Target, a nuclear transport factor 2 family protein from bacteria: MHPNEQLIERFYQSFQKRDADGMAACYHQDVLFSDPVFPDLRGDAARGMWRMLCARGKDLELTFNAVRADDSTGSAHWEARYTFSGSGRKVHNTIDAQFEFRDGKIYRHEDQFDFWRWSRMALGPAGLLLGWTPILRNGVRKKAAKGLADFMAKSR
Starting binder, a nanobody: QVQLQESGGGLVQAGGSLRLSCAASGNISRLNVRGWYRQAPGKEREFVASILSDGSTKYADSVKGRFTISRDNAKNTVYLQMNSLKPEDTAVYYCAVVEFTADGELRLELYWGQGTQVTVSS

Modelled complex:
Amino acid sequence: MHPNEQLIERFYQSFQKRDADGMAACYHQDVLFSDPVFPDLRGDAARGMWRMLCARGKDLELTFNAVRADDSTGSAHWEARYTFSGSGRKVHNTIDAQFEFRDGKIYRHEDQFDFWRWSRMALGPAGLLLGWTPILRNGVRKKAAKGLADFMAKSR
Amino acid sequence: QVQLQESGGGLVQAGGSLRLSCAASGNISRLNVRGWYRQAPGKEREFVASILSDGSTKYADSVKGRFTISRDNAKNTVYLQMNSLKPEDTAVYYCAVVEFTADGELRLELYWGQGTQVTVSS
Repeated sequence: MHPNEQLIERFYQSFQKRDADGMAACYHQDVLFSDPVFPDLRGDAARGMWRMLCARGKDLELTFNAVRADDSTGSAHWEARYTFSGSGRKVHNTIDAQFEFRDGKIYRHEDQFDFWRWSRMALGPAGLLLGWTPILRNGVRKKAAKGLADFMAKSR
Repeated sequence: QVQLQESGGGLVQAGGSLRLSCAASGNISRLNVRGWYRQAPGKEREFVASILSDGSTKYADSVKGRFTISRDNAKNTVYLQMNSLKPEDTAVYYCAVVEFTADGELRLELYWGQGTQVTVSS
């Protein structure tokens, strides 16, 4: 198994145990992270986002597979099942991850998932009607960014 | 406060066409999404089509190419033109409106119509 494949596996195995320090240890100091909800997180903000998810994801069930990597890039598929706190609705999200490596660490991490599918599960009929629109996506992004900033301020 | 009234449903032979209308009354904000859902007997309500206030549209895969959503702002009405109808299109069709703000506070108000029956015979 390539060392960078082992690195990806440690990242997701840490997440499965809600071990935020284990996840952070896989990241480069200057890591760049993006997904449909958090489009541009850097360094401490990226690590903070995973710490927030580990702290708040009490019923999170996570699986991953299709881990592949070489010296410079990697990919994985992962799925998360949880209760969305904003609505109490059950979510089954399916995510494709892309990675770039530097100095034996994850330097760039891009997650892709279907935001419209997510919004239907998380927000119900309103999400299904709206979730394809940039207006809902931008609104969710703003609310998520505020939530992360508040979490990091309280956690130092 | 928003009331929605669907019309235009009925019985039609497979391959036929129907045009549904949804007239809205009450105050609707400029920033809104309107759409159509349908519910067949014993099934969950499913998405059909939606139209944003800027005119952009979205369709379910099962109706793409056969159904067209449009709006007439002067009449405060949204339409669903249904062509090439199939027996599996048989359902109660519901109009829906969502109003929202996008300035960082997500306030969503969802309104439903009473539904109109569409029956497609083979």

Every structure and every outcome described here was computed with a structure prediction model, not measured, so whether any of these designs really binds is unknown. Residues are numbered sequentially along each chain as shown, not by an antibody scheme.

The first round tried E105D, a single swap in the binder's CDR3 loop. It came out level with the starting design in the prediction, so the starting design stayed the running best and kept E105. Before the swap, E105 had no steady contact with the target. The shorter D105 came just within reach of the target's K143, but only lightly. Both side chains are acidic, so either could in principle attract a positively charged lysine. Keeping the same charge and gaining only a faint contact probably explains why so little changed.

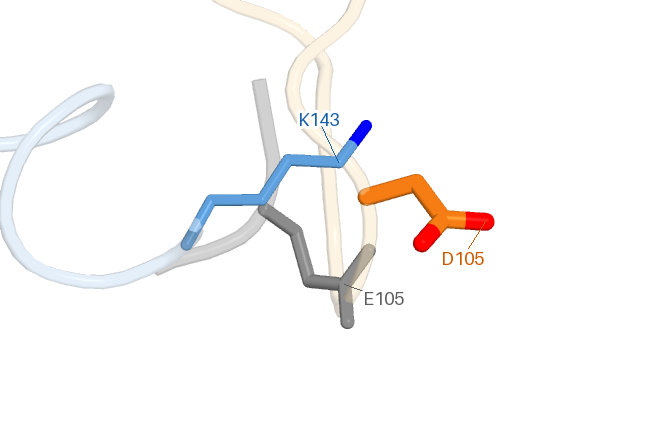
E105D in CDR3, with the old side chain in gray, the new one in orange and the target's K143 in blue. In every panel, a dashed line is a polar contact in that particular model; the text follows the consensus of the predictions, so the two can differ.

The next round made three swaps together: I51V and L52K in CDR2, and F100Y in CDR3. The trio came out behind the running best, and none of it was kept. In the running best, the binder's L52 lay against T133 and I135 of the target, and F100 covered L130 and I135. I51 had no steady contact of its own. The model gave no trustworthy placement for the new side chains, so their contacts can't be described. L52K may have hurt, since it put a positive charge where a greasy side chain had met I135, but with three swaps made at once the blame can't be assigned.

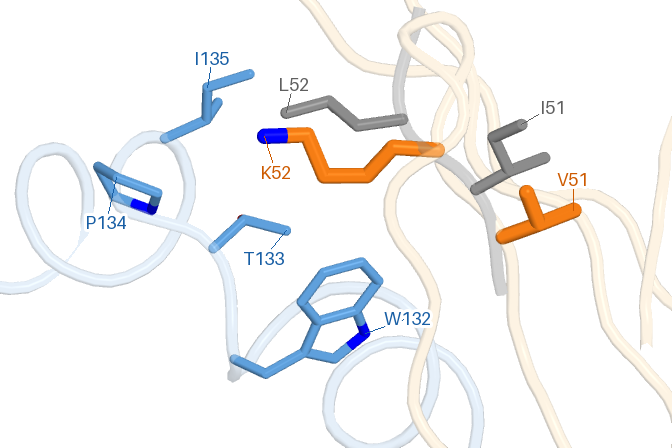
L52K and I51V in CDR2, shown with the target's W132, T133, P134 and I135.

K58E followed, a single swap at the far end of CDR2. It is expected to reduce affinity, and the running best kept its lysine. K58 had rested against two of the target's tryptophans, W116 and W132. A lysine suits such a place in two ways: its long carbon chain can lie against a flat ring, and its positive charge is attracted to the electron-rich face of an aromatic. Glutamate is shorter and carries the opposite charge, which is the likely reason for the loss, although the model found no reliable position for E58 from which to check.

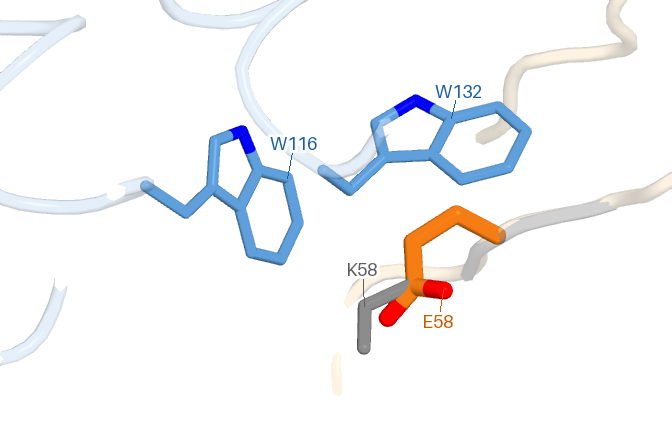
K58E, laid onto the earlier design's pose, beside the target's W116 and W132.

Then came A102V, in the middle of CDR3. It is expected to enhance affinity, so V102 was carried forward into a new running best. A102 had made no steady contact with the target. V102 lay against G139, a residue on one of the target's helices. Valine is larger than alanine and just as nonpolar, so the simplest reading is that it filled space the smaller side chain had left open and buried a little more greasy surface.

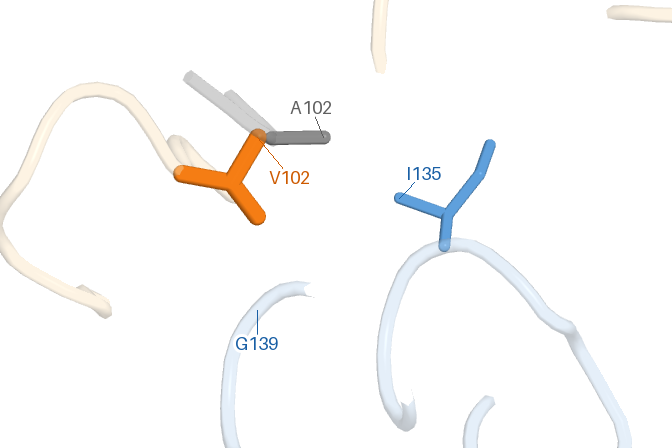
A102V in CDR3, near the target's I135 and G139.

The following round combined G35L, beside CDR1, with L108T and L110V near the end of CDR3. Together they came out far behind in the prediction, and all three were dropped. In the running best, G35 lightly met the target's L129, L108 lightly met L123, A126 and L130, and L110 lay against P125. All of these partners are nonpolar. Threonine is more polar than leucine, valine is smaller, and leucine is far bulkier than glycine, so each swap could plausibly have disturbed the fit. The round doesn't show which one did, and the model offered no dependable arrangement of the new side chains.

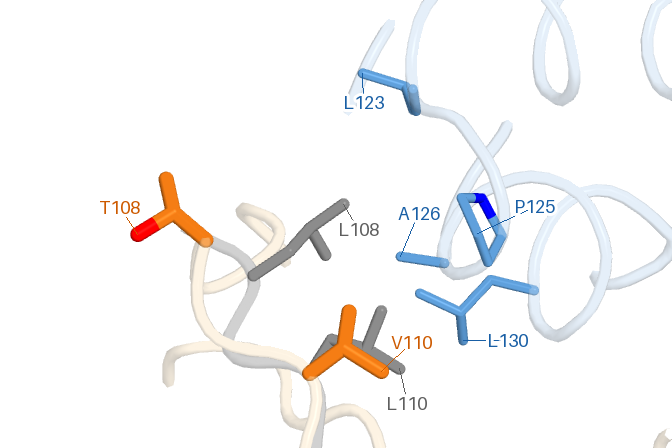
L110V and L108T, laid onto the earlier design's pose, with the target's L123, P125, A126 and L130.

Another trio came next: V33I in CDR1, with F100H and V102P in CDR3. It was predicted to bind less well than the running best, which therefore kept V33, F100 and V102. V33 had been resting on the target's L129 and L130, F100 on L130 and I135, and V102 on G139. Isoleucine is a mild change from valine, whereas histidine is more polar than phenylalanine and proline stiffens the chain. That makes the two CDR3 swaps the more natural suspects, but nothing here separates the three, and their new contacts could not be read with confidence.

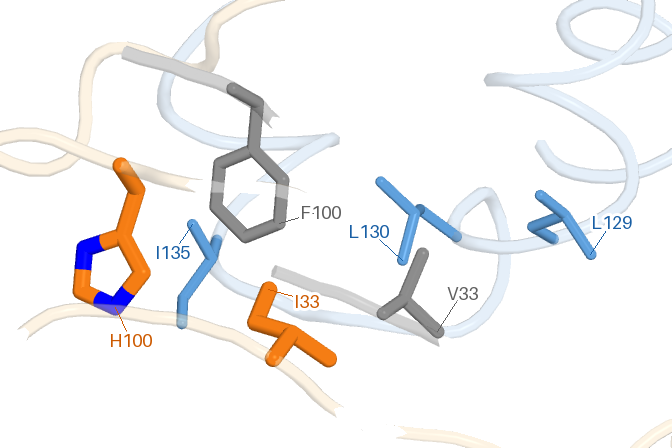
V33I and F100H, with the target's L129, L130 and I135.

V33 was then tested alone, as V33N. This single swap is expected to reduce affinity greatly, and V33 stayed. The position faces L129 and L130, two leucines on the target. Valine is nonpolar and suits them. Asparagine is of similar size but ends in a polar amide, which prefers water or a hydrogen-bonding partner to a leucine side chain. That mismatch probably accounts for the drop, although the model did not settle on a clear pose for N33.

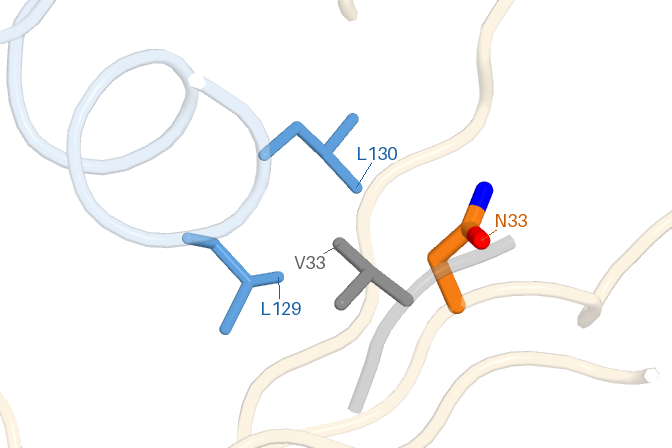
V33N in CDR1, with the target's L129 and L130.

S50D and S56D in CDR2 were joined by F100N in CDR3 in the next round. The combination fell far behind the running best in the prediction, and nothing from it was carried forward. S50 had touched the target's L129 and made a hydrogen bond to W132. S56 also lay against W132, while F100 covered L130 and I135. The round therefore placed two negative charges near a largely nonpolar surface and replaced an aromatic ring with a small polar group. Any of these could be costly, but the result belongs to the set, and no reliable contacts were available for the new residues.

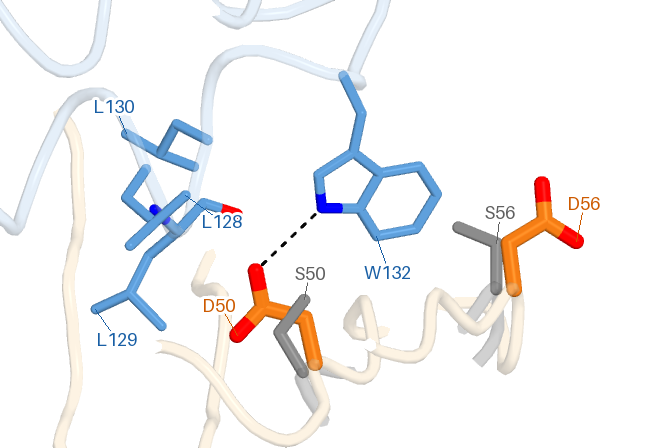
S50D and S56D in CDR2, with the target's L128, L129, L130 and W132.

S56A looked at one of those positions by itself. It came out level with the running best, which kept its serine. S56 had rested on W132 of the target, and A56 did the same. Alanine lacks serine's hydroxyl, so that group seems to contribute little here.

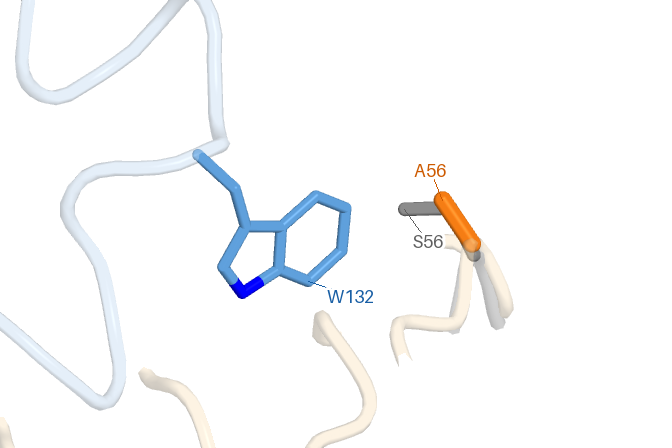
S56A in CDR2, beside the target's W132.

S56N tested the same position with a larger, polar side chain. Again there was no real difference in the prediction, and S56 remained. N56 still lay against W132, just as serine had. With the contact preserved, a level result is unsurprising, and the position appears to accept small changes in size and polarity.

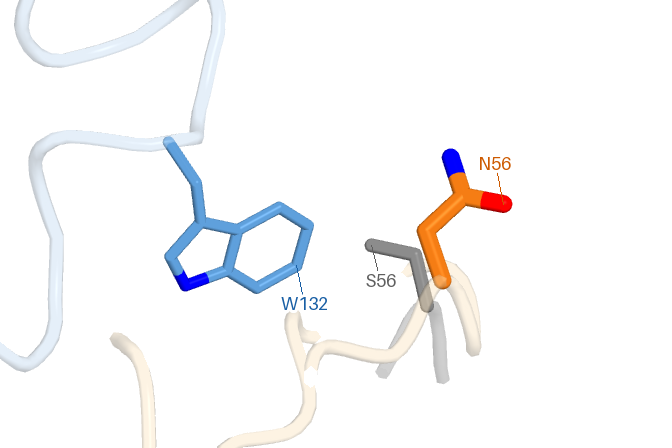
S56N in CDR2, beside the target's W132.

The next swap, S50E, was also in CDR2. It is expected to weaken binding greatly, so S50 was retained. This serine touched L129 and made a hydrogen bond to W132, both on the target. Glutamate is much larger and negatively charged, a poor match for a tight spot beside a leucine. That is an inference from its size and charge, because the model gave no dependable view of E50.

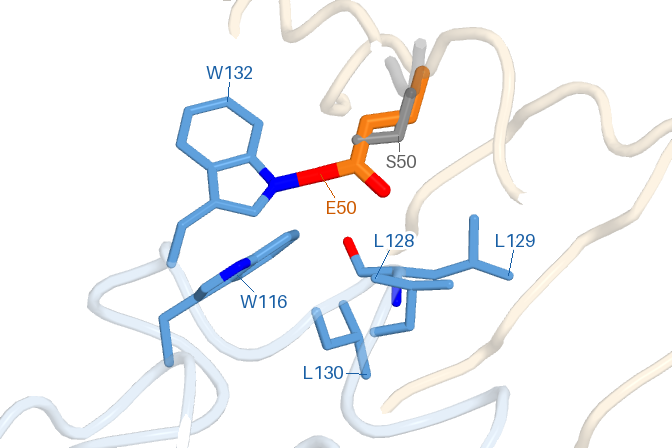
S50E in CDR2, with the target's W116, L128, L129, L130 and W132.

S50V kept the side chain small and uncharged. It too came out far behind in the prediction, and the running best still carried S50. Valine could suit L129, but its side chain can't form the hydrogen bond that serine made to W132. Losing that bond is the likeliest cost, though with no clear placement for V50 the point can't be confirmed.

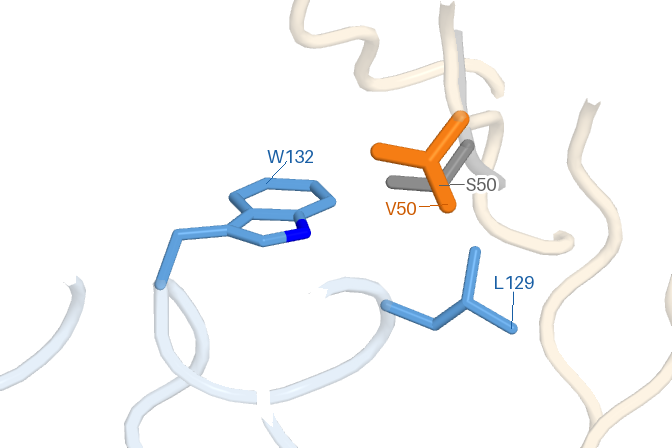
S50V in CDR2, with the target's L129 and W132.

F100Y, tried earlier as part of a trio that fell behind, was now tested alone. It is expected to enhance affinity, and Y100 joined V102 in a new running best. Y100 lay against L130 and I135 of the target, exactly as F100 had. Elsewhere the contacts shifted: S50 now also rested on W132 and L108 on L136, while V98 lost L130 and V102 lost G139. Tyrosine keeps the aromatic ring and adds a hydroxyl, but no new hydrogen bond appeared, so the contacts don't fully explain the gain.

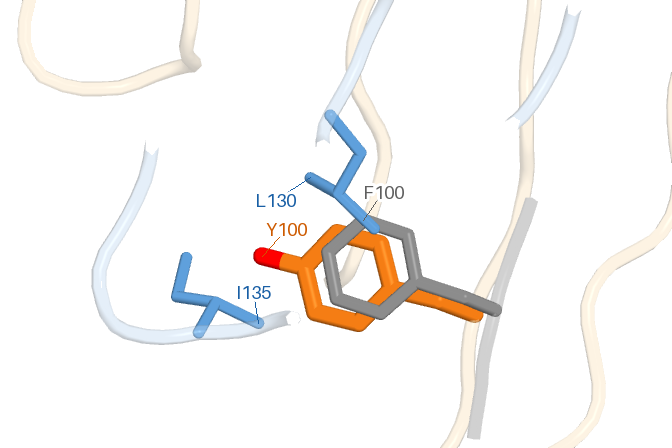
F100Y in CDR3, with the target's L130 and I135.

V98L lengthened a greasy side chain near the start of CDR3. It came out level with the running best, and V98 was kept. V98 had met A126 and L129 on the target. L98 met both and reached L130 as well. At the same time, the binder's L52 lost its contact with I135, and L108 lost its contact with A126. The extra reach may simply have been offset by those losses.

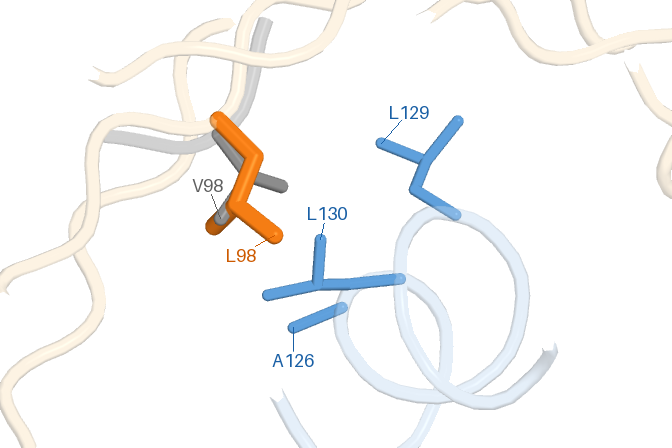
V98L in CDR3, with the target's A126, L129 and L130.

T57S in CDR2 was then combined with E105D and L106I in CDR3. The set came out far ahead in the prediction, and S57, D105 and I106 were all carried forward into a new running best. S57 touched W132 only lightly, as T57 had. I106 kept contact with G139 but lost L136 and V140, which L106 had also met. L108 gave up L136, and V102 now rested on I135. The clearest gain was at D105, which formed a salt bridge with the target's K143 where E105 had made only light contact. Pairing opposite charges may well have helped, but E105D alone had made no real difference in the starting design, so the credit stays with the set.

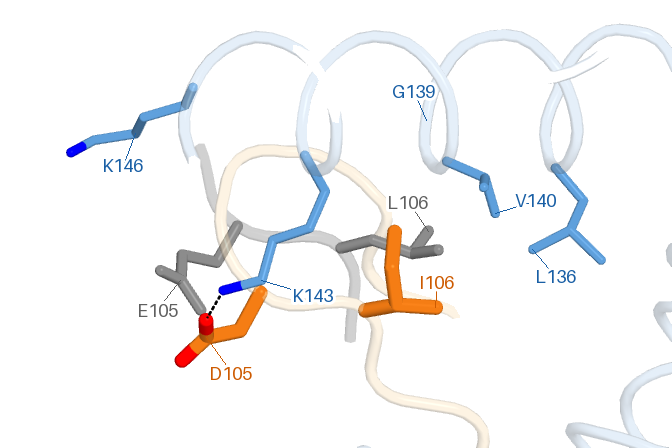
L106I and E105D in CDR3, with the target's L136, G139, V140, K143 and K146.

The round after that brought together S57P in CDR2 and A96D and D105F in CDR3. The trio is expected to reduce affinity greatly, and none of it was kept. S57 had lightly met W132, A96 had lightly met L129, and D105 had held the salt bridge with K143. Phenylalanine has no charge to offer that lysine, and A96D put a negative charge near a leucine. Either could have contributed, as could the stiffer proline, but the round doesn't separate them and the model gave no reliable pose for the new residues.

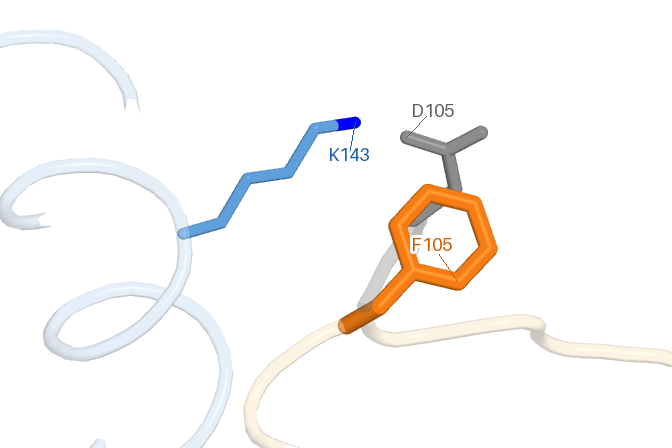
D105F in CDR3, beside the target's K143.

That was the last round. The best design overall was the running best that entered it, which differs from the start by T57S, F100Y, A102V, E105D and L106I and is predicted to bind far better: QVQLQESGGGLVQAGGSLRLSCAASGNISRLNVRGWYRQAPGKEREFVASILSDGSSKYADSVKGRFTISRDNAKNTVYLQMNSLKPEDTAVYYCAVVEYTVDGDIRLELYWGQGTQVTVSS

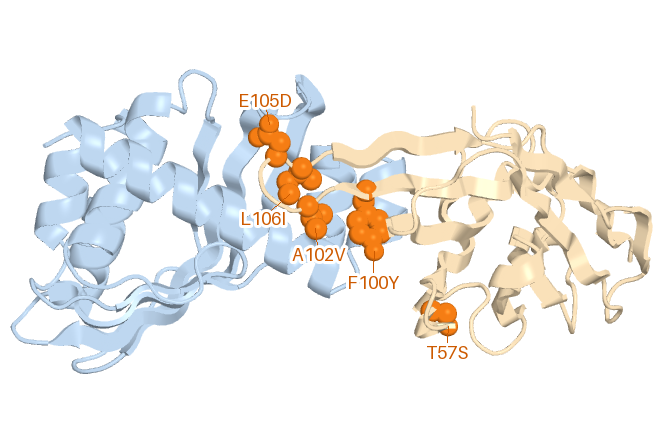
The whole final complex, with the target in pale blue, the binder in pale orange and the side chains that differ from the start as orange spheres.

What does this target want from a binder? The predictions favor a mostly greasy surface that covers the target's leucines at 128 to 130, along with P125, A126 and I135, and has a few well-placed polar or charged groups around it. Position 33 should stay nonpolar: valine served well, and asparagine alone was predicted to be very costly. Position 98 also suits a greasy side chain, with valine and leucine about equal. Position 100 favors an aromatic, tyrosine ahead of phenylalanine. Histidine and asparagine there appeared only in groups that fell behind, so the case against them is weaker. At 102, valine is preferred to alanine.

Beside W132, position 50 is the strictest. It favors serine, which is small and able to hydrogen bond, and both glutamate and valine were predicted to do badly there. Position 56 is more forgiving, since serine, alanine and asparagine all performed alike. Position 58 favors lysine, lying against W116 and W132, over glutamate. At 105, an acid that can pair with K143 looks worthwhile, though its benefit showed only alongside other swaps.

The things to avoid are negative charges at 50 and 58 and polar groups facing the leucines. Caution also makes sense at 52, 108 and 110, where greasy side chains meet the target and the changes tried came only in losing groups.